Tuning a minibinder against a DUF551 protein

The target was a DUF551 domain-containing protein from the gut bacterium Faecalibacterium prausnitzii. Its binding site combined a patch of aromatic and methionine side chains with several polar asparagines. Every structure and binding effect described here was computed, and none was measured.

Target sequence: MADYIERGPLLEAFKAKCCEDCPGGYDRAKCKSWCNAADEIALVEDAPAVVPDVQRWRKTAEEPPTEADANEDGCVLSINMNLGDMNTTNWPWNMVAAFPDNLPVWMPLPKKPDLENLEGAQNE

Starting binder, 82 residues: SKKAQIEKYIKVWKKIYYGQAKNSPEADKIVRGLMNEMVDKVKAVLDDKSSGLSEDEKQKKALRIMLDTAIKMQKIIQKYNQ

Folding the sequences together gives this model.
Amino acid sequence: MADYIERGPLLEAFKAKCCEDCPGGYDRAKCKSWCNAADEIALVEDAPAVVPDVQRWRKTAEEPPTEADANEDGCVLSINMNLGDMNTTNWPWNMVAAFPDNLPVWMPLPKKPDLENLEGAQNE
Amino acid sequence: SKKAQIEKYIKVWKKIYYGQAKNSPEADKIVRGLMNEMVDKVKAVLDDKSSGLSEDEKQKKALRIMLDTAIKMQKIIQKYNQ
Repeated sequence: MADYIERGPLLEAFKAKCCEDCPGGYDRAKCKSWCNAADEIALVEDAPAVVPDVQRWRKTAEEPPTEADANEDGCVLSINMNLGDMNTTNWPWNMVAAFPDNLPVWMPLPKKPDLENLEGAQNE
Repeated sequence: SKKAQIEKYIKVWKKIYYGQAKNSPEADKIVRGLMNEMVDKVKAVLDDKSSGLSEDEKQKKALRIMLDTAIKMQKIIQKYNQ
């Protein structure tokens, strides 16, 4: 299971800690030649961003869905090329896998929320 | 089972497509007719003992029938909602 971190707040925390007493503050080009913290700050700045798998469109012909990719109803998100408005909606994973010409891209659906626990459920 | 999975998908199709032609009871009647025809065709494919088809091949045929029917139903709903 992957964890994610927001780069911006992490950078601000590093700078607040490491550059608090530094005249002129943080400047990547200037600080890199002499500051012990500059390499760590640059590492965070330069880390590649990731797109979570649940938000990445996949080509059906190259990467067909399997049952493990489907939600509780057996569905993935796909686009049916035979509908005039090119609707993006739920399709059974094995229908998508079987008919890549009709359903050429897909991605997993997000998990359904637990609606009874989202806000401290009050339906008792 | 593969048959039970198809029956589950049919139940979902009914939830999605019935009542979606909001301003046309005539269009809704056509959609319900297409659904019933789809169910009959799917049952005929899944229950055919004479074809020699594997369960996977039967499922793929059933899925084709369902996909083609969904396209027809959605086009009717789109036409009669505007």

The binder met the target with two helices. Helix 1 presented Gln5, Tyr9 and Trp13 to the target's stretch from Trp91 to Met95, while helix 3 ran across target residues including Phe99, Met95, Trp91 and Leu83. A script chose the mutations, building each variant on the running best.

The first variant, Trp13Tyr with Leu67Arg, was worth a look because it was predicted to impair binding severely. The binder's Trp13 had rested on the target's Trp91, Pro92 and Met95, and its Leu67 had nestled among the target's Trp91, Met95, Phe99, Asn102 and Leu103. The variant had no reliable bound pose. Putting a charge in such greasy surroundings was a likely cost, though the two mutations were not separated.

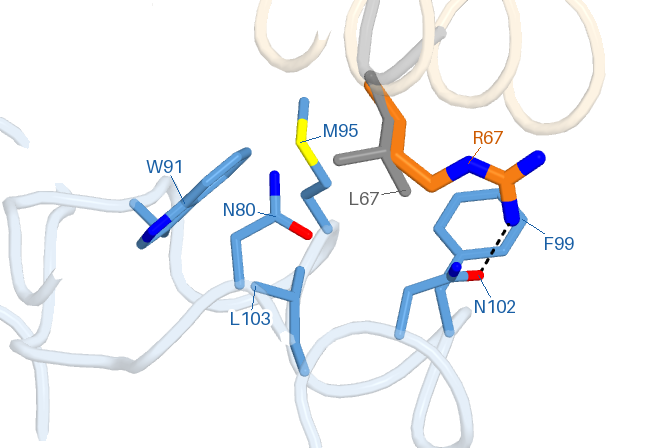
Leu67Arg beside target Trp91, Met95, Phe99 and Leu103, with the old side chain gray, the new one orange and target residues blue. Dashes in these pictures mark polar contacts in a single prediction; the text follows the consensus of the predictions, so the two can differ.

Benchmarked against the running best, the Gln5Ala and Arg64Lys variant ranked far lower for predicted binding. Gln5 had hydrogen-bonded to target Asn94, while Arg64 had lain against target Phe99 and bonded to Asn102. Alanine has no side-chain hydrogen bonds to offer, and lysine lacks arginine's flat, branched tip. Either loss might explain why no convincing complex emerged.

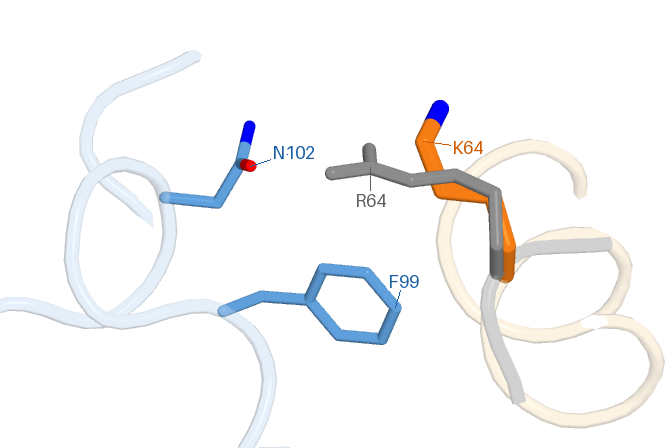
Arg64Lys with target Phe99 and Asn102.

Modelled binding strength for the Tyr9Trp, Leu67Phe and Ile71Leu variant was far lower than for the running best. Tyr9 had touched target Pro92 and hydrogen-bonded to Asn94, and Ile71 had met target Asn80, Asn82 and Leu83. The new side chains were all hydrophobic, yet the binder could not be placed with confidence, suggesting that shape or the tyrosine hydroxyl mattered too.

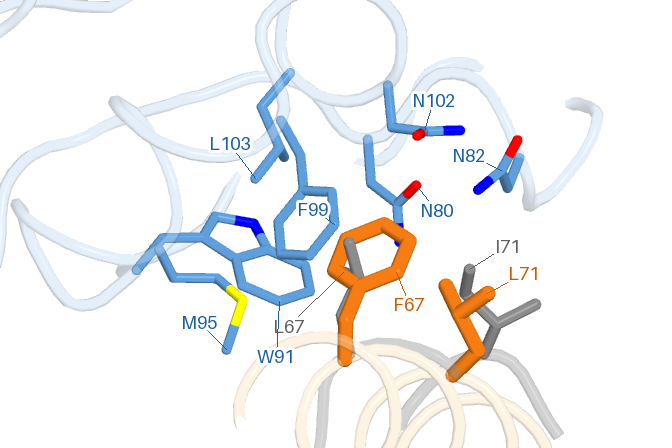
Leu67Phe and Ile71Leu with target Asn80, Asn82, Trp91, Met95 and Phe99.

All told, the Tyr9Trp, Arg64Phe and Gln74Arg variant was expected to bind much more weakly. It replaced the side chains that bonded to target Asn94 and Asn102, and added a charge where Gln74 had leaned on target Leu83. Without a trustworthy pose, the damage could not be assigned to any one change.

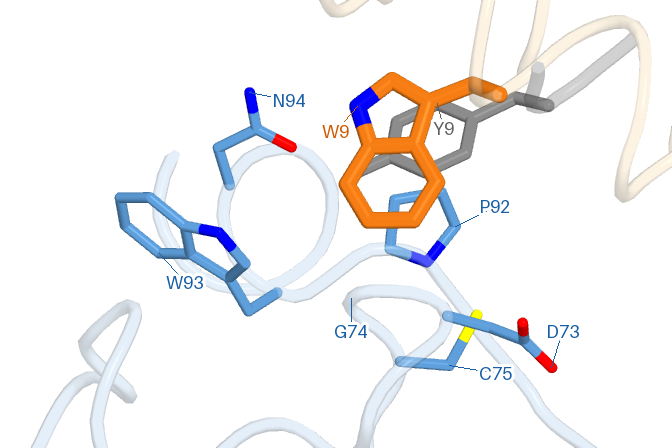
Tyr9Trp with target Asp73, Gly74, Pro92 and Asn94.

Against the running best, Leu63His, Arg64Asn and Gln78Glu were predicted to leave a far poorer binder, with no dependable pose. Leu63 had sat against target Asn94, Met95 and Phe99, whereas Gln78 had only grazed target Gly84 and Asn87. A more polar histidine and a short asparagine plausibly covered the target's Phe99 less well.

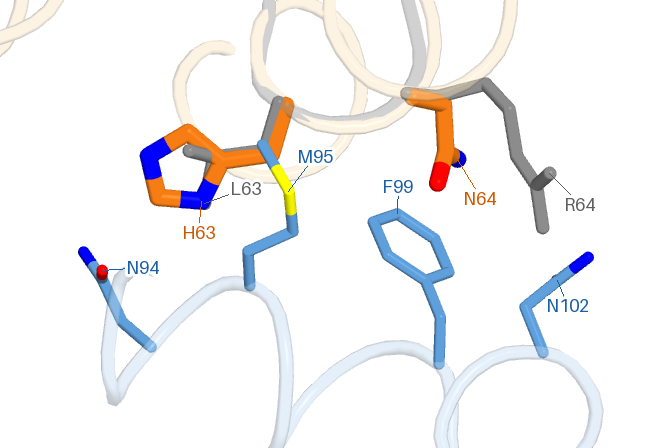
Leu63His and Arg64Asn, laid onto the earlier design's pose, with target Asn94, Met95, Phe99 and Asn102.

Lys72Ala merited a look because it left predicted binding about where it was. Neither lysine nor alanine at this helix 3 position made lasting contact with the target, which fit the result. The mutation was not kept.

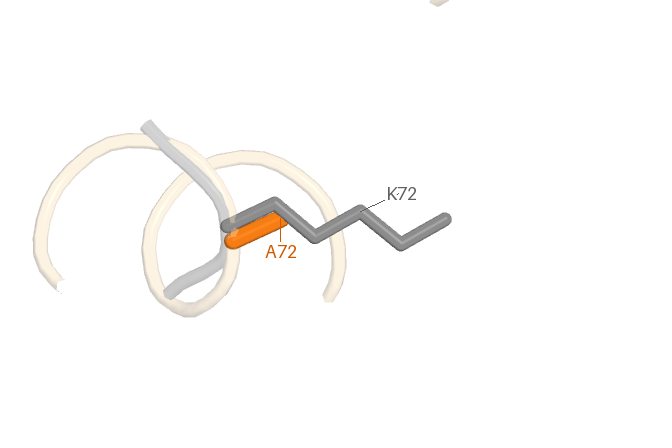
Lys72Ala, with no target residue near enough to draw.

Measured by its computed ranking against the running best, the Leu63Tyr and Arg64Met variant fell far behind, and its pose was uncertain. Both original residues had touched target Phe99. Tyrosine may have been too bulky for leucine's place, and methionine could not reproduce arginine's hydrogen bond to target Asn102.

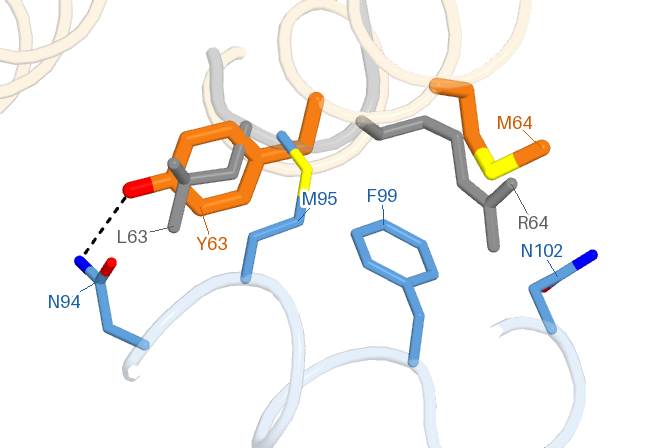
Leu63Tyr and Arg64Met with target Asn94, Met95, Phe99 and Asn102.

Predicted binding for the Gln5Phe, Tyr9Trp and Met66Phe variant was much weaker than for the running best. Met66 had only brushed target Met95, but Gln5 and Tyr9 had both hydrogen-bonded to target Asn94. No credible complex was found, perhaps because the larger rings deprived that asparagine of its partners. Tyr9Trp had now appeared repeatedly in poor variants, though never alone.

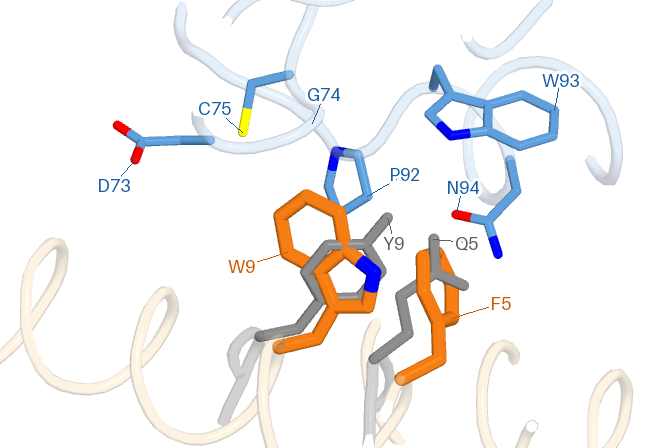
Tyr9Trp and Gln5Phe with target Asp73, Pro92, Trp93 and Asn94.

Overall, the Leu63Ser variant was computed to bind far more weakly, with no settled pose. Here a single mutation was responsible. Small, polar serine probably could not fill the space leucine had occupied against target Asn94, Met95 and Phe99. Along with the histidine and tyrosine variants, this suggested a need for a nonpolar side chain of about leucine's size.

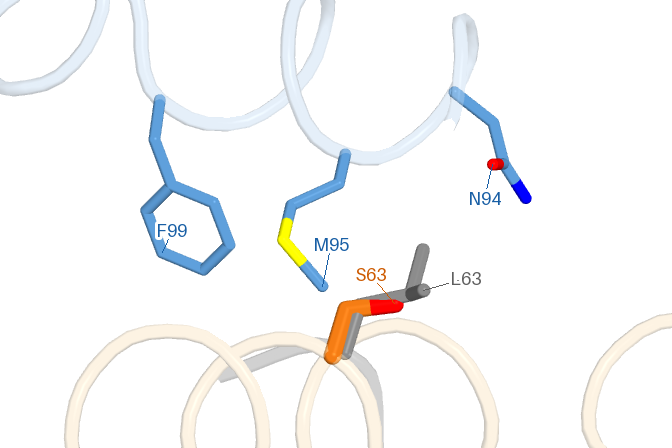
Leu63Ser with target Asn94, Met95 and Phe99.

Against the running best, Ile71Thr and Gln74Met were predicted to make a better binder. Where isoleucine had simply pressed against target Asn80, threonine formed a hydrogen bond, keeping the contact with Leu83 but giving up Asn82. Methionine lay on target Leu83 as glutamine had, and was arguably a better match for that nonpolar side chain. Either could have helped, and both entered the new running best.

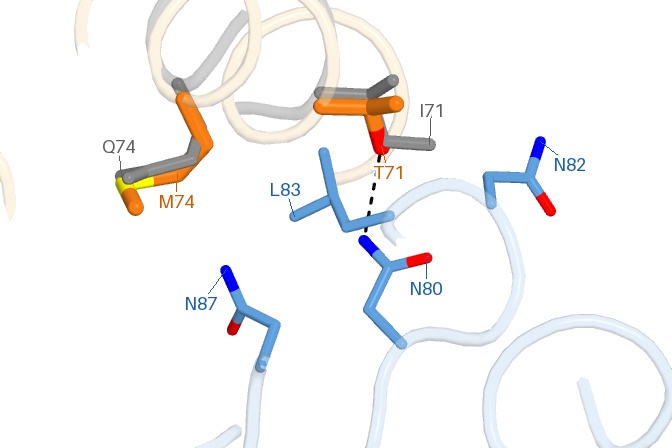
Ile71Thr and Gln74Met with target Asn80, Asn82, Leu83 and Asn87.

Leu67Lys deserved a look because it sharply reduced predicted binding. This mutation alone left the binder without a reliable pose. As with arginine earlier, the likely trouble was a charged group in place of a leucine surrounded by target Trp91, Met95, Phe99 and Leu103. Burying a charge means stripping away its water, which a nonpolar pocket does little to repay.

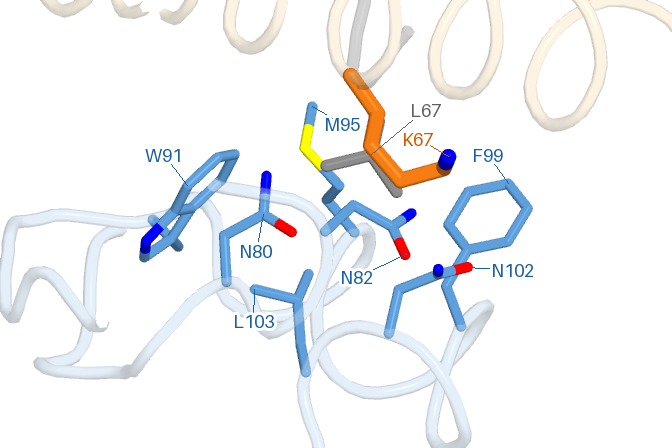
Leu67Lys with target Trp91, Met95, Phe99, Asn102 and Leu103.

Benchmarked against the running best, the Ser24Asn, Thr71Phe and Lys72Ala variant ranked lower for predicted binding. Binder position 24, in a loop, and position 72 had no steady hold on the target before or after. Phenylalanine touched target Asn80, Trp91 and Asn102, but lost threonine's bond to Asn80 and its contact with Leu83. That trade was the likeliest cause, particularly as Lys72Ala had earlier been neutral.

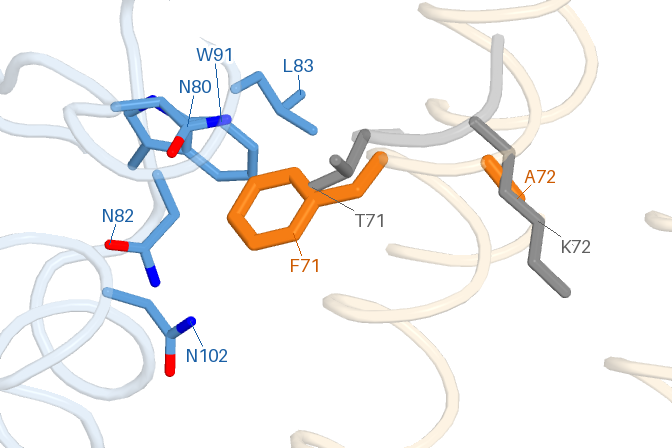
Thr71Phe and Lys72Ala with target Asn80, Leu83, Trp91 and Asn102.

Modelled binding strength for the Trp13Phe variant was higher than for the running best. The smaller ring met target Trp91 and Met95, just as tryptophan had. Elsewhere, binder Tyr9 gained packing against target Asn94 and binder Val12 reached target Asp73, while binder Lys60 lost touch with target Ala98. Less bulk may have let helix 1 settle more snugly. The mutation was carried forward.

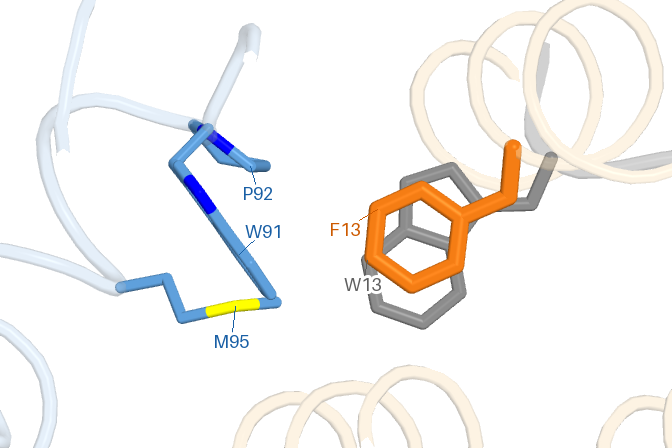
Trp13Phe with target Trp91, Pro92 and Met95.

All told, the Ile16Arg, Ala27Leu and Thr71Asn variant was predicted to bind more strongly. On helix 1, Ile16 had scarcely reached target Thr89 and Asn90. The longer arginine lay against Thr89 and hydrogen-bonded to both the backbone and side chain of Asn90. Binder Asn71 kept the bond to target Asn80 and added contact with Asn82, while position 27, on helix 2, made no steady contact with either side chain. Binder Lys60 regained target Ala98, and binder Lys75 lost target Leu83. The new polar contacts offered a plausible explanation, though no mutation was isolated, and all three joined the running best.

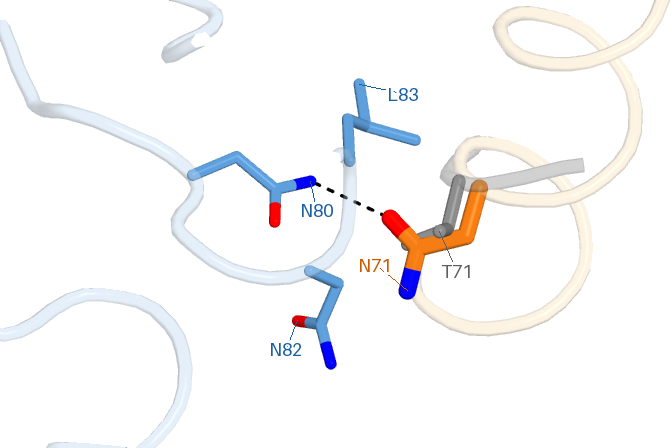
Thr71Asn with target Asn80, Asn82 and Leu83.

Against the running best, Gln5Asp, Lys8Arg and Leu67Ala were predicted to leave a much poorer binder that could not be confidently placed. Gln5 had bonded to target Asn94, and Lys8, also on helix 1, had rested on target Asp73. Alanine probably left a hollow where Leu67 had met the target's hydrophobic patch, although the helix 1 mutations may have contributed.

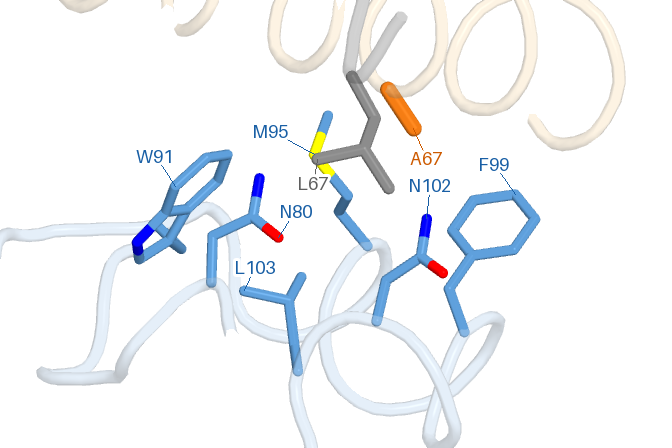
Leu67Ala with target Trp91, Met95, Phe99 and Leu103.

Thr69His was worth a look because it hardly moved predicted binding. Neither side chain at this helix 3 position engaged the target consistently, and the running best stayed as it was.

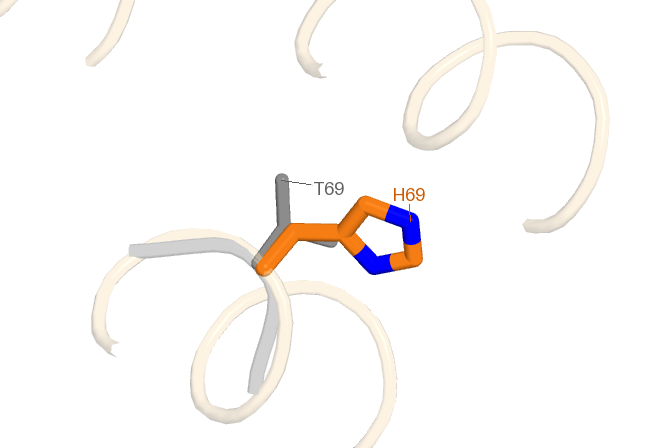
Thr69His, with no target residue near enough to draw.

The best design overall carried Trp13Phe, Ile16Arg, Ala27Leu, Ile71Asn and Gln74Met. It ranked far above the start for predicted binding, and its interface was modelled with confidence.

Final binder: SKKAQIEKYIKVFKKRYYGQAKNSPELDKIVRGLMNEMVDKVKAVLDDKSSGLSEDEKQKKALRIMLDTANKMMKIIQKYNQ

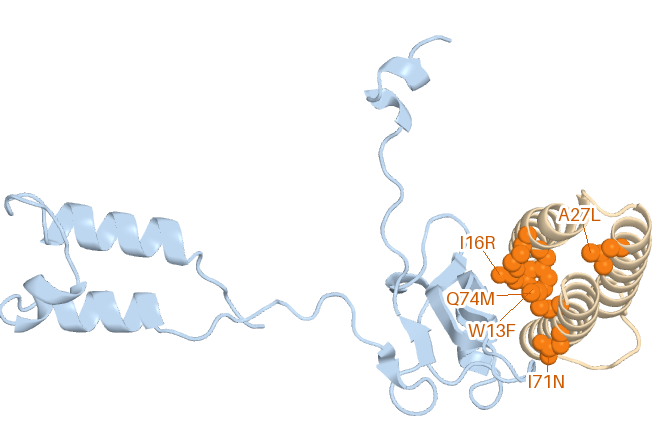
The final complex, with the target pale blue, the binder pale orange and side chains that differ from the start as orange spheres.

For this target, the predictions favored a hydrophobic center, with binder Leu63 and Leu67 covering the target's Trp91, Met95 and Phe99, and phenylalanine in preference to tryptophan at position 13. Around it they favored hydrogen-bonding side chains: binder Gln5 and Tyr9 for target Asn94, Arg16 for target Asn90, Arg64 for target Asn102, and asparagine or threonine at 71 for target Asn80. Farther along helix 3, Met74 covered target Leu83 and Gln78 bonded to target Asp85. These outer preferences were less certain, because they rested on combined mutations.

The clearest things to avoid were a small polar residue at binder position 63 and a positive charge at 67. Variants that put aromatic rings at 63, 67 or 71, shrank Leu67, or replaced Gln5, Tyr9 or Arg64 also fared poorly in the predictions, always alongside other changes.